# Substitutions in a minibinder against a Bacteroidales AAA family ATPase

The starting design is a helical, 70-residue minibinder that lays its first helix across an AAA family ATPase from Bacteroidales, possibly a single domain of that protein. All structures and binding changes described here are computational predictions rather than observations.

Target sequence: MKTCVFITGTNSVGKTTLAKALIERFGGIKETAKELTFCNDSRVCFAGRYRDENRFGGVDALNCTRVLPDVVAKGLERCEVIFCEGSYLDTFGMNLTDAMFKAQRHLIVFLYADSKTIHSRLLLRGKKGVSYQTLPKQKRACQAAGKWAEIGVPVLCFNTGIMTVEEEIEQICIKLRSICKNG

Starting binder sequence: MYDDNLDVMIMSFMLSFIIKRNKKKFQKMSEEEQDKFLTDFIENRLGKFGMKFDEDQKKELKEALKEELN

In silico complex, binder last:
């Protein structure tokens, strides 16, 4: 059975850090295609490209979210699990449900953090002077995650201001084992 | 230092959309029925999100959701 995982949350909550750490957990990058990144663990791929650049990766690097269902379907032709990571996943609509439901198993990993943590991360990235209303933006992302939960998709919520990336990975792997049941 | 109110606020945002479809039914309940409904709703949801709240956090979450329904 195929699995699709969305890693969601507003900018600078730690989505890309988690995605890159997951790629390393699955053996690192074996191959990068135009719209997909394949891990050395042949069961696993990621939507989009993960370059050595420290800015956008994953779904945010795609031309538009309308292509995501086809990207997910293509990744799952070859792999058992696809991860999609990006701020554009903080909504709820037909392009996203079409993409998620290309798989038989589903998971939302929603990341959040307090305002000070997010602001500090933005400053470290050189985004001085950016006014950031973190709680209102996180409310929208939370409500999208809630809509996924309402239709029966499991949702994990991680506070990245207090959880380590290693703890986040451990919980994701435990949940994937529970959802997929190694057969 | 971590602010425990953040987890409560995030969970209230998460649940607000789900619980609002019960708004008309909730508003017709007695105060005692409302309290039981909120307690049951919260207990059924917290474990699904992998969050553990102490009793003070549960009380704060209940108050926040009550505001969303009234």
């Amino acid at each position: 059975m195929k699995t699709c995982v969305f890693i969601t949350g507003t900018n600078s909550v730690g989505k890309t850090t988690l995605a890159k750490a997951l790629i390393e957990r699955f053996g690192g990058i074996k191959e990068t295609a135009k719209e997909l990144t394949f891990c050395n663990d042949s069961r696993v791929c990621f939507a989009g490209r993960y370059r050595d650049e420290n800015r956008f990766g994953g779904v945010d690097a795609l031309n538009c979210t309308r292509v995501l269902p086809d990207v997910v379907a293509k990744g799952l032709e070859r792999c058992e699990v696809i991860f999609c990571e990006g701020s554009y996943l903080d909504t709820f609509g037909m392009n996203l449900t079409d993409a998620m439901f290309k798989a038989q198993r589903h998971l939302i990993v929603f990341l959040y953090a307090d305002s000070k943590t997010i602001h500090s991360r933005l400053l470290l990235r050189g985004k001085k002077g950016v006014s950031y209303q973190t709680l209102p933006k996180q409310k929208r992302a939370c409500q999208a995650a809630g809509k996924w939960a309402e239709i029966g998709v499991p949702v994990l919520c991680f506070n990245t201001g207090i959880m380590t990336v290693e703890e986040e990975i451990e919980q994701i792997c435990i949940k994937l084992r529970s959802i997929c049941k190694n057969g | 230092m971590y602010d425990d109110n953040l987890d409560v606020m995030i969970m209230s945002f998460m649940l607000s959309f789900i619980i609002k479809r019960n708004k008309k039914k909730f508003q017709k309940m007695s105060e005692e029925e409302q309290d039981k409904f909120l307690t049951d709703f919260i207990e059924n949801r917290l474990g699904k999100f992998g969050m553990k709240f102490d009793e003070d956090q549960k009380k704060e979450l209940k108050e926040a959701l009550k505001e969303e329904l009234n």

Along that helix, binder Leu6, Met9, Ile10, Phe13, Met14, Phe17 and Ile18 cover a site built from target helices, strands and a loop. Binder Asp7 hydrogen-bonds to target Tyr112 and Asn159, and binder Arg21 forms a salt bridge with target Glu150. Binder Phe49, in the third helix, and the nearby Met51 reach the target's strands. Each candidate is made from, and compared with, the incumbent, the best design so far.

## 1. Phe17 to Glu

Consider first Phe17 to Glu, which replaces a ring in the binder's first helix that rests against target Lys147. The substitution is predicted to help binding, and the candidate becomes the incumbent.

Glu17 lies against target Gln143 and Gly146, while binder Ile18 gains contact with target Ala149. An acidic side chain plausibly suits this polar, lysine-bearing edge better than an aromatic one, although no salt bridge is evident.

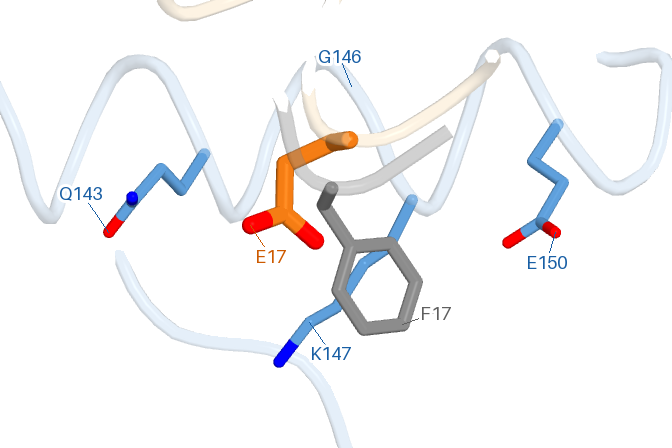
Binder Phe17 to Glu, with the old side chain gray, the new one orange, and target Gln143, Gly146, Lys147 and Glu150 blue. Here and below, any dashes link polar atoms that lie close in one sampled model; a bond that most other predictions lack is treated as absent in the text.

## 2. Phe49 to Gly

Binder Phe49 packs against target Ala149, Val155 and Cys157, and shares a backbone hydrogen bond with Cys157. If it is replaced by Gly, the complex is expected to form less readily, so Phe49 stays.

The backbone bond survives, but the side-chain packing disappears, as does the bond from binder Asp7 to target Asn159. Uncovering the hydrophobic patch probably accounts for the loss.

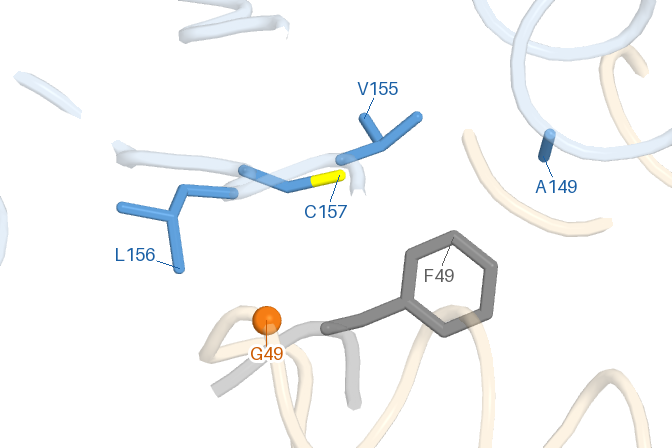
Binder Phe49 to Gly, with target Ala149, Val155, Leu156 and Cys157.

## 3. Leu6 to Ile and Asp7 to Ala

In the first helix, binder Leu6 touches target Tyr112, Ala113 and Asp114, and binder Asp7 hydrogen-bonds to Tyr112 and Asn159. The computed verdict on Leu6 to Ile with Asp7 to Ala is reduced binding, and neither is kept.

The binder adopts a different pose, in which Ile6 retains Tyr112 and Asp114 but Ala7 has no stable partner. Losing the hydrogen bonds may unsettle the helix, though the two effects cannot be separated.

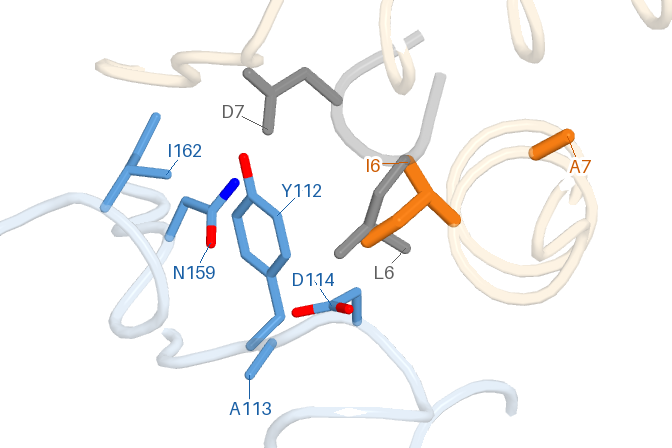
Binder Leu6 to Ile and Asp7 to Ala, with target Tyr112, Ala113, Asp114 and Asn159.

## 4. Phe13 to Met

Binder Phe13, in the first helix, leans on target Lys139 and Cys142. With Met in its place, the binder is predicted to bind about as strongly, and the incumbent stands.

Met13 reaches the same two residues, suggesting that hydrophobic bulk matters more here than aromaticity.

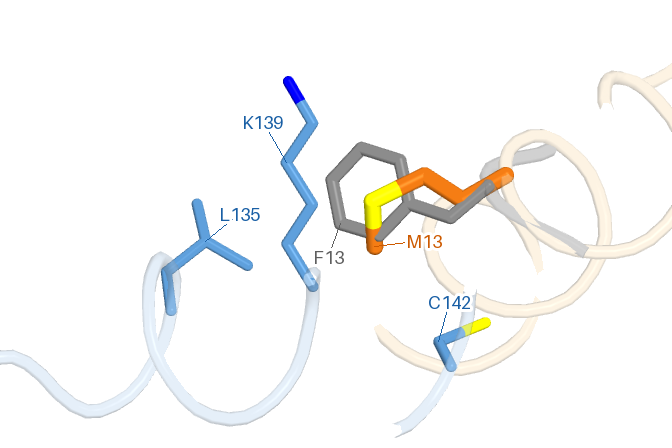
Binder Phe13 to Met, with target Leu135, Lys139 and Cys142.

## 5. Arg21 to Lys and Met51 to Val

Both positions lie in binder loops. In the incumbent, Arg21 only grazes target Glu150, and Met51 packs against target Tyr112. Once Lys21 and Val51 are introduced, the modelled interaction strengthens, and both are carried forward.

Lys21 likewise grazes Glu150, Val51 brushes target Cys157, and binder Asp7 now packs against Tyr112. The smaller Val may leave room around that tyrosine, but neither substitution can be credited alone.

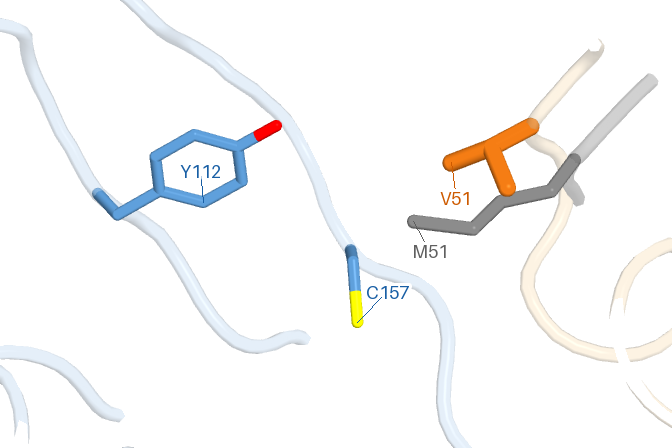
Binder Met51 to Val, with target Tyr112 and Cys157.

## 6. Leu6 to Met

This candidate lengthens binder Leu6, which sits against target Tyr112, Ala113 and Asp114. The change to Met hurts predicted binding and is discarded.

Met6 keeps Tyr112 and Asp114 but trades Ala113 for target Leu135. A longer, more flexible chain may settle less well into this spot.

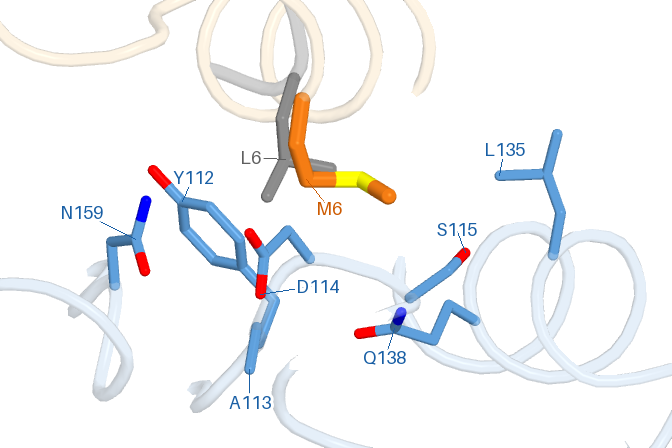
Binder Leu6 to Met, with target Tyr112, Ala113, Asp114 and Leu135.

## 7. Phe49 to Ile

Consider next Phe49 to Ile, at the binder residue that covers target Ala149, Val155 and Cys157. It is predicted to hurt binding severely, and Phe49 remains.

Ile49 makes only a glancing contact with Val155, and the backbone bond to Cys157 is gone. Binder Met14 shifts from target Ala145 to Cys157. Branching close to the backbone may prevent the main chains from pairing, something Gly still allows.

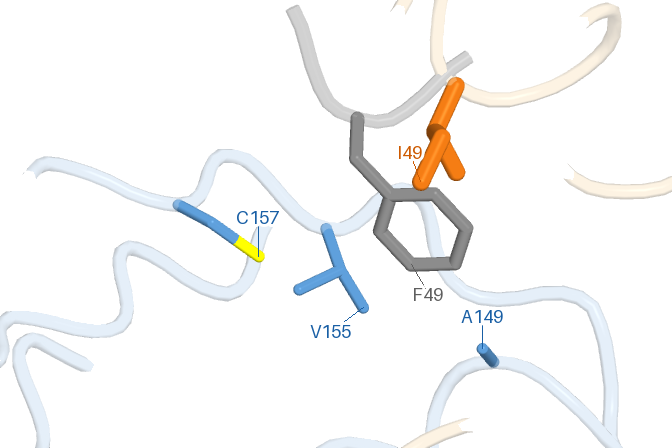
Binder Phe49 to Ile, with target Ala149, Val155 and Cys157.

## 8. Phe49 to Val

Val now replaces the same binder ring over target Ala149, Val155 and Cys157. With this substitution, the complex is expected to form far less readily, and the incumbent is retained.

Val49 merely skims target Val155, Leu156 and Cys157, again without the backbone bond. Both β-branched residues lose the packing and the bond together, which may explain why their penalties are so large.

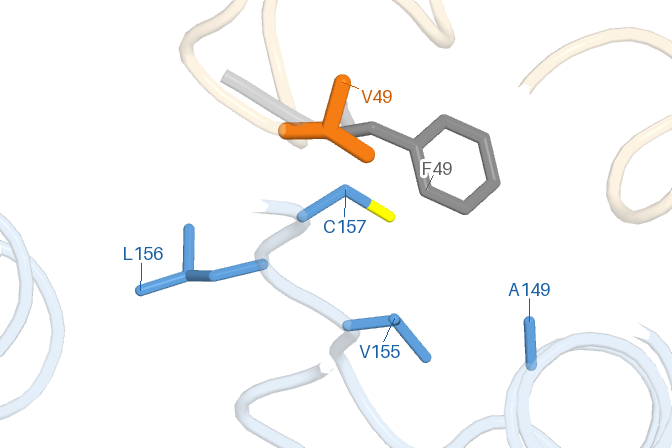
Binder Phe49 to Val, with target Ala149, Val155, Leu156 and Cys157.

## 9. Leu6 to His

His puts a polar ring where binder Leu6 meets target Tyr112, Ala113 and Asp114. The computed verdict is greatly reduced binding, so Leu6 stays.

His6 hydrogen-bonds to the Ala113 backbone and still touches Asp114, but leaves Tyr112. Binder Met14 also loses target Val155. The new bond apparently cannot replace nonpolar packing against the tyrosine.

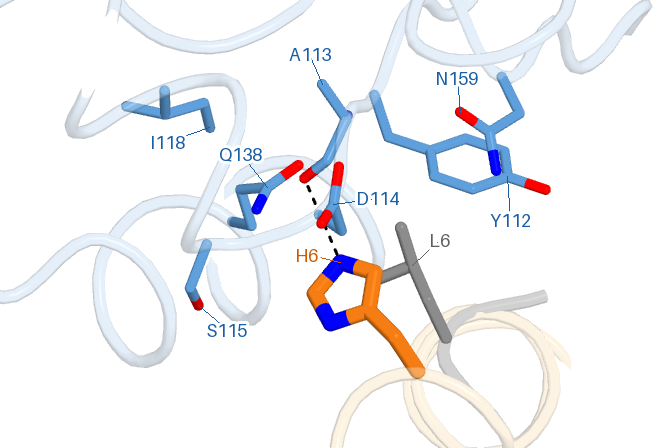
Binder Leu6 to His, with target Tyr112, Ala113 and Asp114.

## 10. Leu6 to Met and Lys20 to Arg

Binder Leu6 contacts target Tyr112, Ala113 and Asp114, whereas Lys20, later in the same helix, has no lasting target contact. Edited to carry Met6 and Arg20, the binder is predicted to bind much less strongly, and both are dropped.

The complex cannot be placed reliably, so no new contacts can be assigned. Met6 alone costs less, suggesting that Arg20 adds to the penalty in this pairing, for unclear reasons.

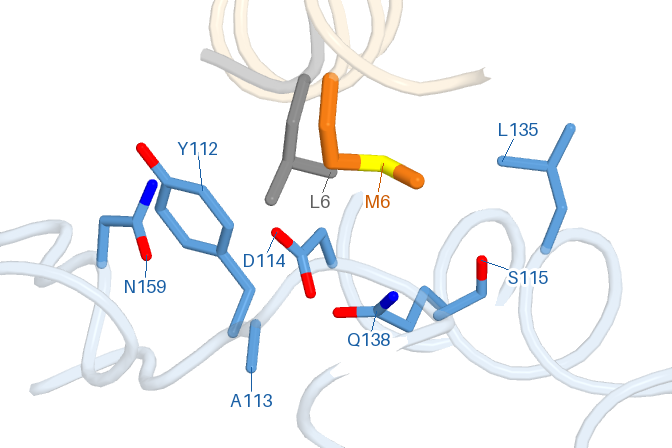
Binder Leu6 to Met, with target Tyr112, Ala113, Asp114 and Leu135.

## 11. Asp3 to Ile

Binder Asp3, in the N-terminal loop, lies near the like charge of target Asp114. Once Ile is introduced, the modelled interaction weakens sharply, and Asp3 is kept.

Ile3 finds no steady partner, and binder Met14 moves from target Ala145 to Cys157. Removing a repulsion would ordinarily help, and the contacts do not explain the result.

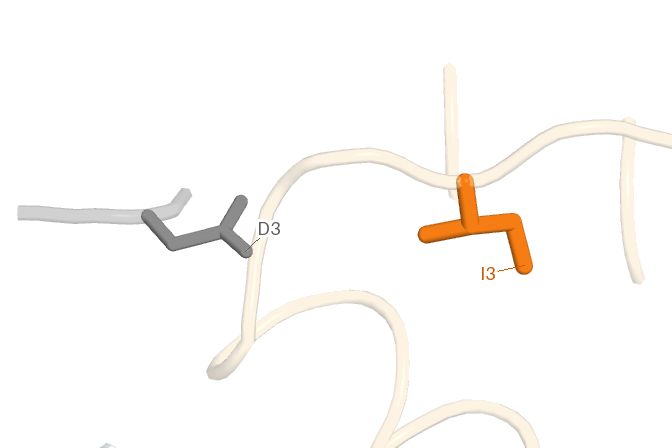
Binder Asp3 to Ile, with the old binder laid onto the new pose and no target residue close enough to draw.

## 12. Met14 to Ile

In the incumbent's first helix, Met14 touches target Cys142, Ala145, Gly146 and Val155. The change to Ile helps predicted binding, and this candidate becomes the incumbent.

Ile14 packs against target Phe110, Cys142 and Ala145. Binder Met1, Tyr2 and Ile10 gain contacts with target Ser115, Leu135 and Cys142, respectively. The stiffer side chain may fit this hydrophobic patch more snugly and seat the helix better.

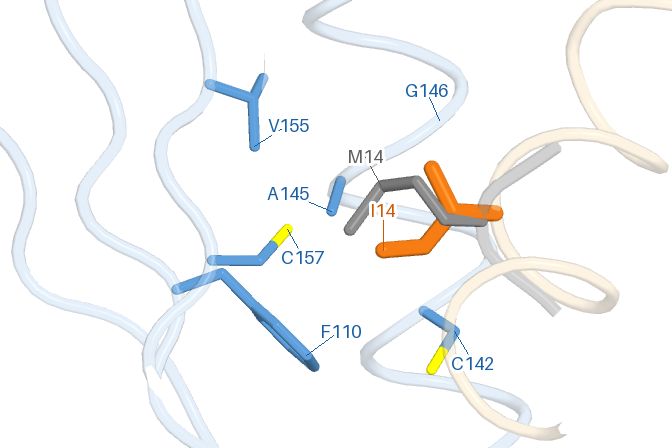
Binder Met14 to Ile, with target Phe110, Cys142, Ala145, Gly146 and Val155.

## 13. Ile10 to Val and Ser16 to Ala

Consider Ile10 to Val with Ser16 to Ala, both in the binder's first helix. Ile10 bridges target Tyr112 and Cys142, while Ser16 makes no regular target contact. The pair is predicted to leave binding essentially unchanged and is not adopted.

Val10 holds both contacts and Ala16 gains none, so the missing methyl group seems dispensable. Binder Tyr2 and Phe13 lose target Leu135, while binder Met1 picks up target Lys116.

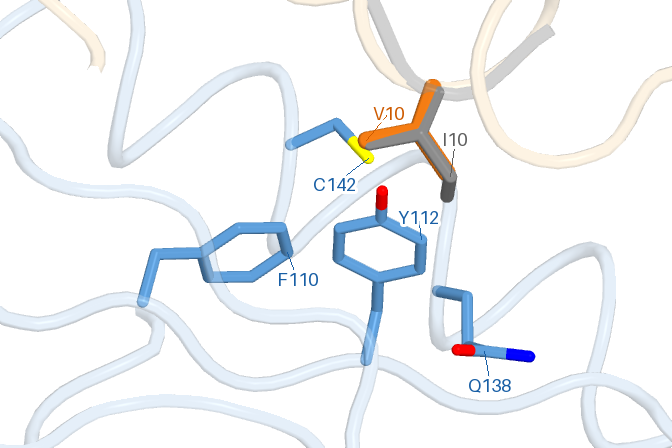
Binder Ile10 to Val, with target Phe110, Tyr112, Gln138 and Cys142.

## 14. Ile10 to Val and Lys23 to Gln

Binder Ile10 lies between target Tyr112 and Cys142, and Lys23, in the second helix, has no stable target partner. If they become Val and Gln, the complex is expected to form about as readily, so the incumbent stands.

Val10 again keeps both contacts, which probably explains the tolerance, and Gln23 remains unengaged. Binder Ile18 exchanges target Gly146 for Glu150, and binder Met1 and Tyr2 lose their contacts.

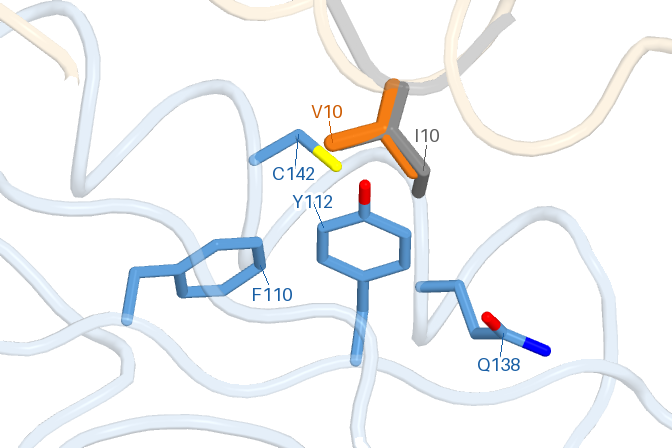
Binder Ile10 to Val, with target Phe110, Tyr112, Gln138 and Cys142.

## 15. Met1 to Ser

Binder Met1, at the tip of the N-terminal loop, touches target Ser115. The computed verdict on Met1 to Ser is nearly unchanged binding, and Met1 is retained.

Ser1 makes no persistent contact, implying that this terminal interaction contributes little.

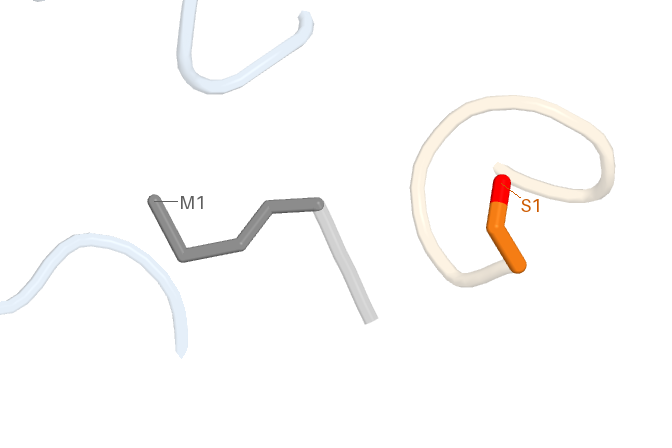
Binder Met1 to Ser, with the old binder laid onto the new pose and no target residue close enough to draw.

## 16. Leu6 to Pro

Pro replaces binder Leu6, which contacts target Tyr112, Ala113 and Asp114. So edited, the binder is predicted to bind about as strongly, and the incumbent is unchanged.

Pro6 keeps Tyr112 and Asp114, while binder Met1 and Tyr2 lose their contacts. Proline is often tolerated near the start of a helix, and its compact ring may cover the tyrosine adequately. Since it also loses Ala113, that contact alone is unlikely to explain the penalty for Met6.

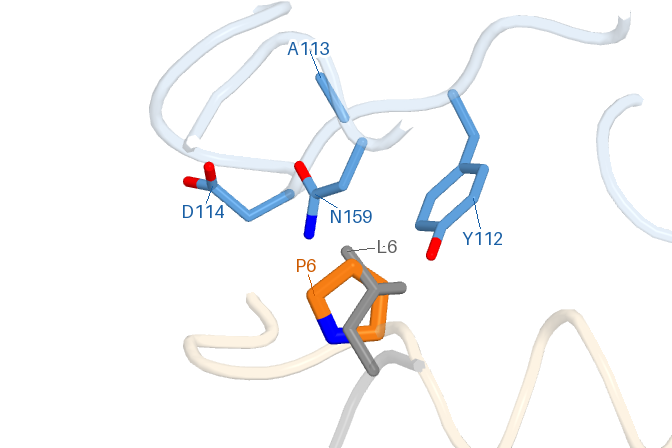
Binder Leu6 to Pro, with target Tyr112, Ala113, Asp114 and Asn159.

## The best design and what the target favors

The best design is candidate 12, which carries Met14 to Ile, Phe17 to Glu, Arg21 to Lys and Met51 to Val. It is predicted to bind far better than the starting design, with a confidently modelled interface.

Final binder sequence: MYDDNLDVMIMSFILSEIIKKNKKKFQKMSEEEQDKFLTDFIENRLGKFGVKFDEDQKKELKEALKEELN

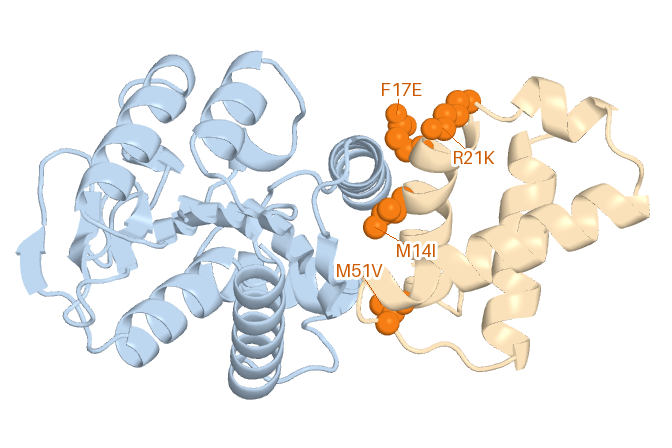
The final complex, with the target pale blue, the binder pale orange and side chains that differ from the start as orange spheres.

The predictions favor a hydrophobic helix face over target Phe110, Tyr112, Cys142 and Ala145. On the binder, Ile is preferred to Met at position 14, while Ile or Val appears to serve at 10, and Phe or Met at 13. Position 6 suits a compact nonpolar residue against target Tyr112, namely Leu or Pro. Binder Phe49 is favored over every replacement tried, covering target Ala149, Val155 and Cys157 while its backbone bonds to Cys157.

Around this core, the predictions favor binder Glu17 beside target Gln143 and Lys147, and Lys21 with Val51 as a pair. They also support keeping binder Asp3 and, less certainly, Asp7 with its bonds to target Tyr112 and Asn159. Binder positions 1, 16 and 23 appear permissive. The substitutions to avoid are Gly and especially Ile or Val at 49, Met or His at 6, and Ile at 3, along with the pairings of Ile6 with Ala7 and Met6 with Arg20.